A binder for this site on an XRE-family DNA-binding transcriptional regulator from Pseudomonadota faces mixed chemistry: a helical surface where leucines and alanines lie among charged glutamate, lysine and arginine side chains. All structures and binding outcomes here are computed predictions, not measurements.

Target sequence: MIVENRIKERRKARGLTLKQLAELIGASNQQISHLENGRRRLSVEWMHRIAEALECQPSDLLVEPGKPHDVRERAIIELFREMSEEQQEAFMQAMTALAKLVKLRDEAVVRG

Starting binder sequence: RDGATIALLEFLQELVDGYGRQMSPADLRALATIMTVIIEALEGRPDSRERRAAIRLAKEVRRLIRKVLREVLAALAAQ

Predicted complex (target, then binder):
């Protein structure tokens, strides 16, 4: 099954041709074309290389309808990775509270 | 990196200011804990103007959470 991705969308938003993206990554045009259309599996390694070239997050290349995959998600991941194991545990215990707060906002937006 | 952190903190500040009073005391305490952990993580980064601004903002958000917690506790005590 071919998994949809946003590589082509993100590339075009940066004003890059397929050839230019391939040159930035050091990959062939065919490799990038096949990644864009799902003919080549988008591995984690490929996601990081492409995201670096497009100056976005690896998750920005995935199709997640209605979800912010923007600077806020990047900040959370970066902060989490900088935490000690004990700090990570505390963060995870509190993540439910953060999710509830976001849900309250989302419910208010829907009603308004 | 520090600019993304500031954007996140501004978002959290907006959420707490607008919706925090609808949260339970336990959840508000958990949010304050998250802010403390974030501050500690930021303190480990190389010094910069953006890092200092991020730490200041994180402390401000934590103060807001604690203020909202006091308001919620007072409202519950009045019931």
């Amino acid at each position: 099954m071919i998994v949809e991705n946003r590589i082509k969308e993100r590339r075009k938003a940066r004003g890059l041709t397929l050839k230019q993206l391939a040159e930035l990554i050091g990959a062939s045009n065919q490799q990038i074309s096949h990644l864009e259309n799902g003919r080549r599996r988008l591995s984690v390694e490929w996601m990081h290389r492409i995201a670096e070239a497009l100056e976005c997050q690896p998750s920005d290349l995935l199709v997640e309808p209605g979800k912010p995959h923007d600077v806020r998600e990047r900040a959370i991941i970066e902060l989490f990775r900088e935490m000690s194991e004990e700090q990570q545990e505390a963060f995870m215990q509190a993540m439910t509270a953060l999710a509830k707060l976001v849900k309250l906002r989302d419910e208010a937006v829907v009603r308004g | 990196r520090d600019g993304a952190t500031i954007a996140l903190l501004e978002f959290l500040q907006e959420l707490v200011d607008g919706y925090g009073r609808q949260m339970s005391p336990a959840d508000l305490r958990a949010l304050a804990t998250i802010m403390t952990v974030i501050i500690e993580a930021l303190e480990g980064r190389p010094d910069s103007r953006e890092r200092r601004a991020a730490i200041r903002l994180a402390k401000e958000v934590r103060r807001l959470i604690r203020k909202v917690l006091r308001e919620v506790l007072a409202a519950l005590a009045a019931q």

The 79-residue minibinder meets the target mainly through its first two helices. Each variant is made from, and compared with, the best design so far, called the baseline. Mutations are always in the binder.

The first variant combines R1A and L8I. The N-terminal R1 rests against target E78, and L8 in helix 1 against A75 and I76. The pair ranks lower and is dropped. The binder can no longer be placed reliably, so neither mutation can be singled out.

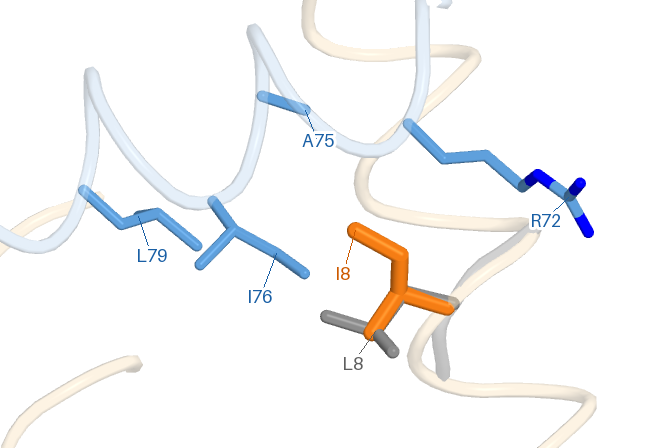
L8I beside target R72, A75, I76 and L79, with the old side chain gray, the new one orange and target residues blue. The close-ups each come from a single predicted structure, whose polar contacts are dashed; a bond that most other predictions lack is treated as absent in the text.

A41V enlarges a helix 2 alanine that only grazes target L79, E82 and M83. The mutation is predicted to be helpful and joins the baseline. Valine packs against all three, and binder A4 gains contact with target A75. The added methyl groups probably fill space that alanine leaves open.

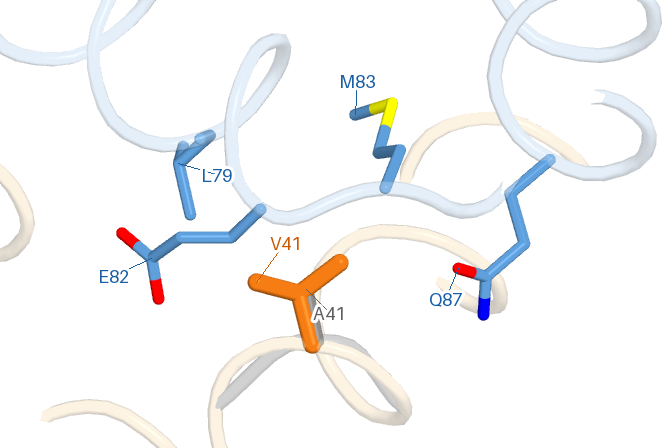
A41V among target L79, E82, M83 and Q87.

L31Q and I34K put polar side chains into helix 2, where L31 covers target A97 and L98, and I34 covers F91 and A94. This variant is predicted to bind far worse and is discarded. No dependable pose emerges. Burying an amide and a charge against nonpolar residues is a likely cost, though their shares cannot be separated.

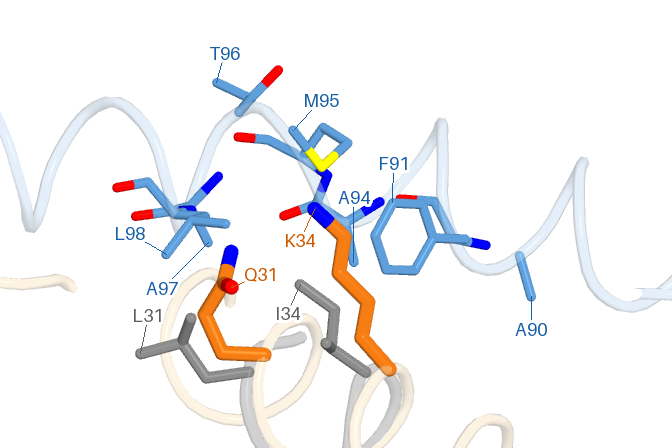
L31Q and I34K near target F91, A94, A97 and L98.

R45N replaces a loop arginine that lies along target E82 and forms a salt bridge with it. It ranks far lower, so arginine stays. Asparagine hydrogen-bonds to E82, and binder A4 loses target A75. A short, neutral amide seems a poor substitute for the charge pair.

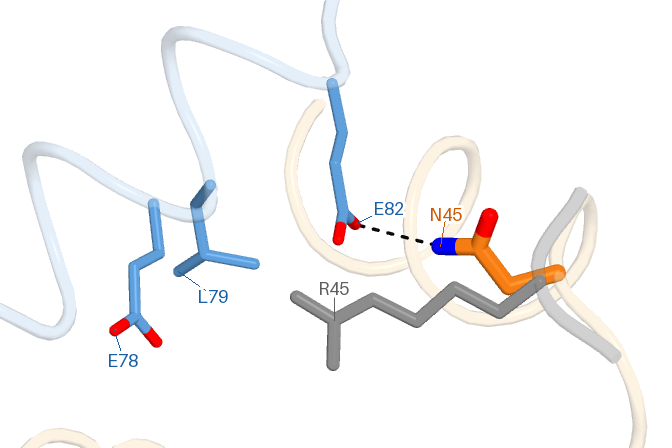
R45N with target E78, L79 and E82.

V41H puts an imidazole ring where valine meets target L79, E82 and M83. It is predicted to weaken binding greatly, and valine is retained. The complex is too uncertain for contacts to be read, but histidine may be too bulky and polar for this space.

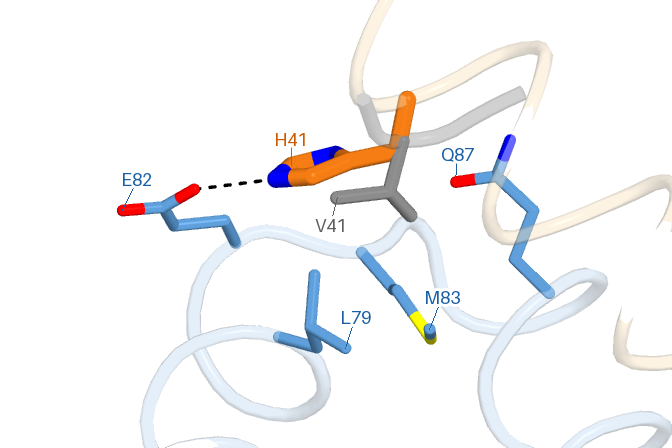
V41H beside target L79, E82, M83 and Q87.

R1S and M23S shorten two loop residues. In the baseline, R1 touches target E78 and pairs with E82, while M23 lies on A97 and L101. The variant is predicted to bind better and becomes the baseline. S1 makes a backbone hydrogen bond to E78, and S23 hardly reaches L101. Binder Q22 and I34 pick up target L104 and A90 respectively, while A30, L31 and V41 lose some packing. These mixed changes neither explain the gain nor assign it to one serine.

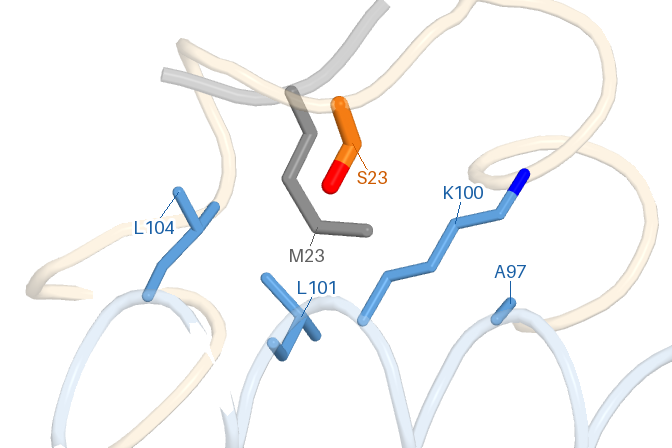
M23S near target A97, K100, L101 and L104.

D27V removes a helix 2 carboxylate that sits against target A97 and forms a salt bridge with K100. The change is predicted to be very harmful and is not kept. Valine touches both residues but cannot offset the lysine's charge, which is the likely problem. Although some packing is gained elsewhere, binder Y19 and Q22 also lose target L104.

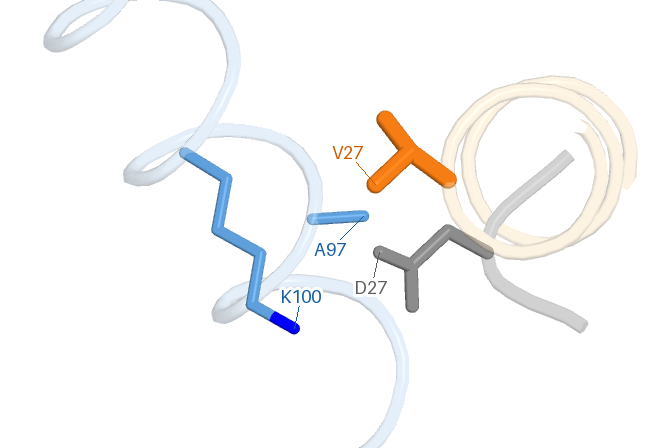
D27V facing target A97 and K100.

D27A trims the same partner of target K100, while V41I extends the valine that now touches L79 and E82. Together they rank lower, leaving the baseline unchanged. A27 keeps A97 without the salt bridge, and I41 adds M83. The missing charge may outweigh the extra packing, but the two effects are not isolated.

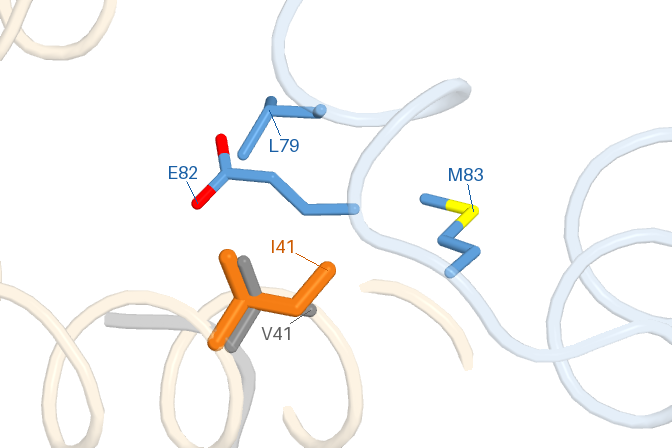
V41I against target L79, E82 and M83.

L8P places proline in helix 1, where leucine covers target A75 and I76. Predicted binding is far worse, and leucine remains. P8 holds no stable contact, and binder S1, A4 and F11 let go of target E78, A75 and R72 respectively. Proline lacks a backbone NH and probably distorts this end of the helix.

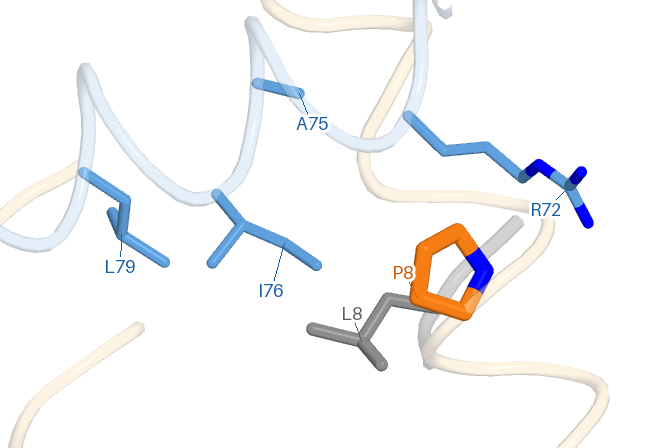
L8P near target R72, A75, I76 and L79.

F11Y adds a hydroxyl to the helix 1 ring lying on target R72, V102 and R105, and V41E puts an acid where valine meets L79 and E82. The combination is predicted to be harmful and is set aside. Y11 keeps its packing and adds a hydrogen bond to R105. E41 loses L79 and sits close to the like-charged E82, while binder E40 loses its hydrogen bond to target Q87. Repulsion is the more plausible cause, though tyrosine is untested alone.

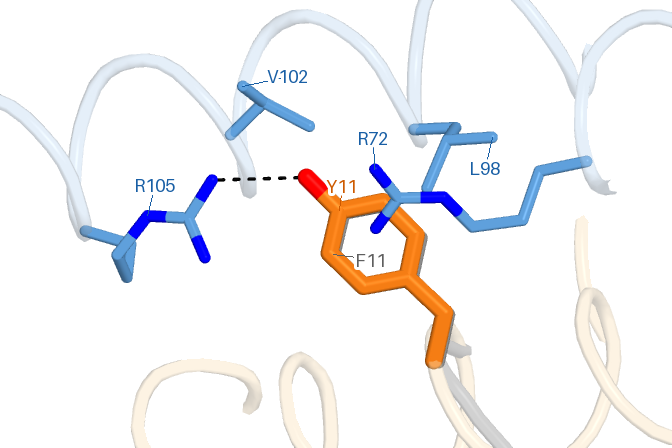
F11Y among target R72, L98, V102 and R105.

L15W enlarges a helix 1 leucine seated on target L101, V102 and R105. It ranks much lower and is rejected. Tryptophan touches the same residues, but its neighbours F11 and Y19 lose target R105 and L104 respectively. Despite some new contacts elsewhere, the indole appears to disturb how the helix sits.

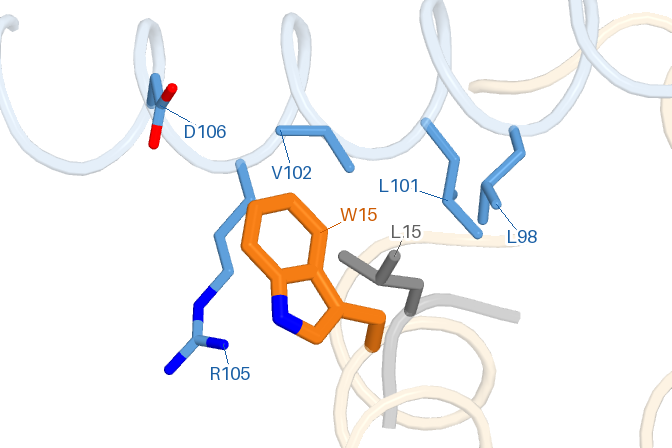
L15W with target L98, L101, V102 and R105.

R45N is tried again, now on the baseline carrying both serines, where arginine still pairs with target E82. It is predicted to weaken binding and is not adopted. Asparagine again offers a hydrogen bond in place of the salt bridge, and binder L12 loses target L98. A loss in both backgrounds suggests that the positive charge matters.

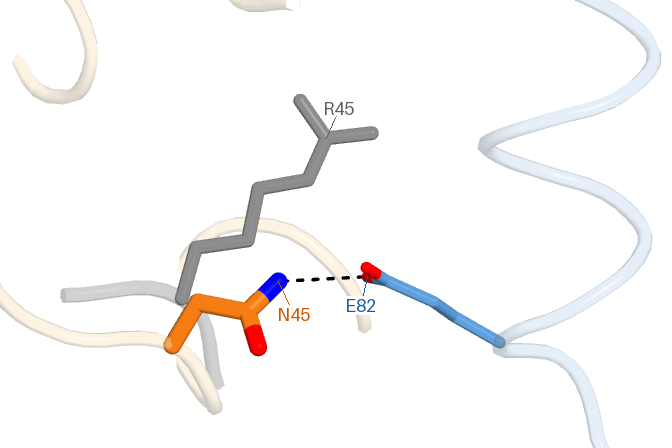
R45N beside target E82.

D27G removes the side chain that meets target A97 and K100. The variant ranks lower, so aspartate stays. Glycine scarcely contacts A97 and makes no salt bridge. Added packing by binder A30, L31 and V41 apparently cannot make up for the lost charge pair.

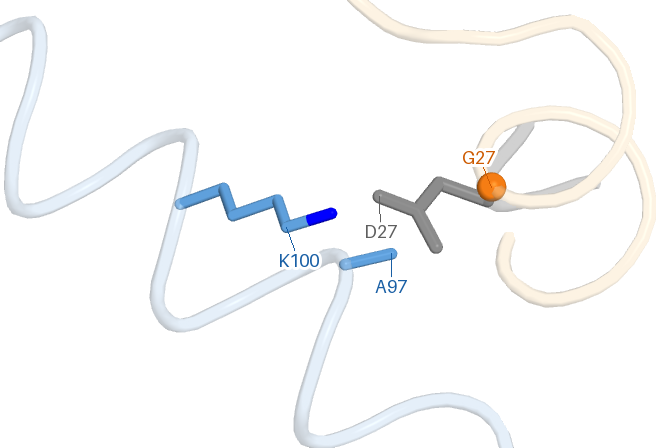
D27G opposite target A97 and K100.

L15S puts a small polar residue where leucine spans target L101, V102 and R105. It is predicted to bind worse, and the baseline stands. Serine reaches only L101, and among other shifts binder L12 and Y19 lose target L98 and L104 respectively. Taken with L15W, this suggests that the position suits a medium-sized hydrophobic side chain.

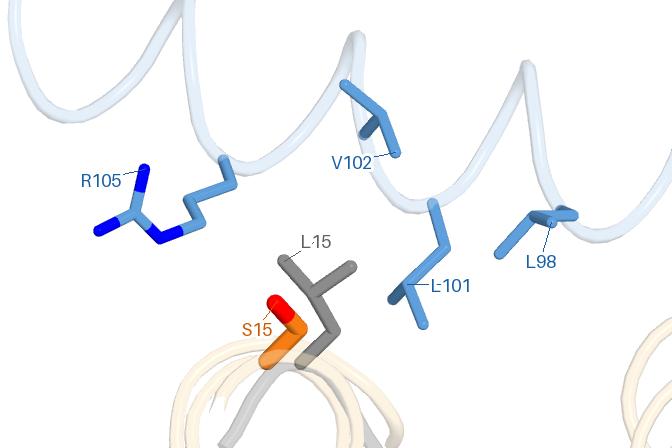
L15S near target L98, L101, V102 and R105.

A7W and I34W add a tryptophan to each of the two interface helices. A7 only brushes target V71 and R72, while I34 lies on A90, F91 and A94. The pair is predicted to be strongly harmful and is dropped. W7 reaches target P68 and V71, and W34 trades A90 for M95. Either ring could crowd the interface, but the contacts do not settle the cause.

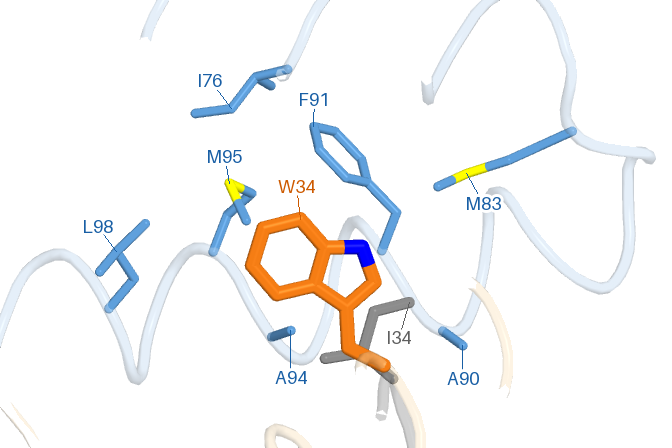
I34W among target A90, F91, A94 and M95.

I34G strips away the isoleucine side chain that covers target A90, F91 and A94. The mutation is predicted to strengthen binding and is carried forward. Glycine only skims A94, but binder L31 now packs against that residue, D27 lies against target K100, and F11 reaches target L98. Although glycine usually destabilizes a helix, removing bulk here may let the surrounding side chains settle closer.

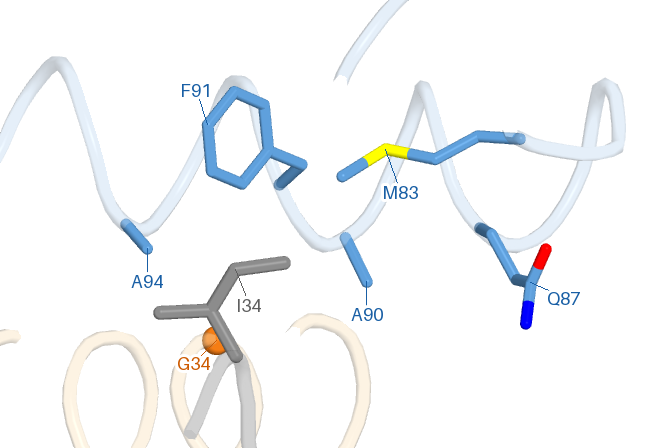
I34G beside target A90, F91 and A94.

L12E charges a helix 1 position that rests on target L98, and G34L restores bulk where glycine skims A94. This variant ranks far lower and is not kept. It yields no trustworthy pose. A buried carboxylate and renewed crowding are both plausible, and neither is tested separately.

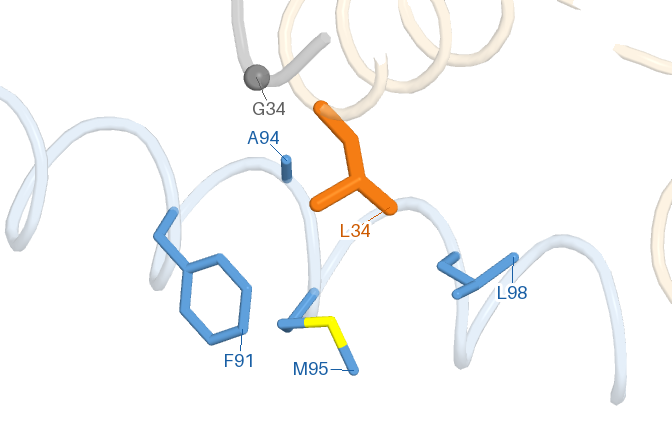
G34L with target F91, A94, M95 and L98.

The best design overall carries R1S, M23S, I34G and A41V. It is predicted to bind far better than the start, and its interface is modelled with confidence.

Final binder sequence: SDGATIALLEFLQELVDGYGRQSSPADLRALATGMTVIIEVLEGRPDSRERRAAIRLAKEVRRLIRKVLREVLAALAAQ

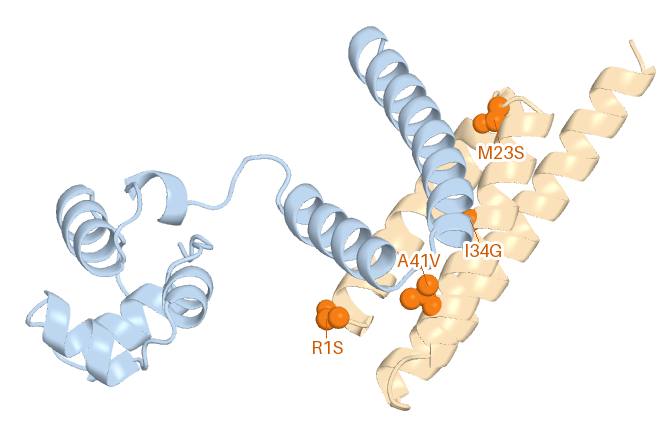
The final complex, with the target pale blue, the binder pale orange and the side chains that differ from the start as orange spheres.

The predictions favor a closely fitted hydrophobic face with charged partners at its edges. On helix 1, binder L8 covers target A75 and I76, while F11, L12, L15 and Y19 follow the target surface from L98 to A108. Leucine at position 15 outranks both tryptophan and serine. On helix 2, L31, V37, I38 and V41 provide most of the packing, with valine preferred at 41 and glycine at 34.

Around that face, the predictions favor an acid at binder position 27 for target K100 and arginine at 45 for target E82, and the best design also keeps a hydrogen bond from E40 to target Q87. They argue against removing either salt bridge, putting proline at 8, or placing a bulky ring at 15 or 41. Less directly, since the evidence comes from paired mutations, they also disfavor polar or charged side chains at 12, 31 and 34, and an acid at 41 next to target E82.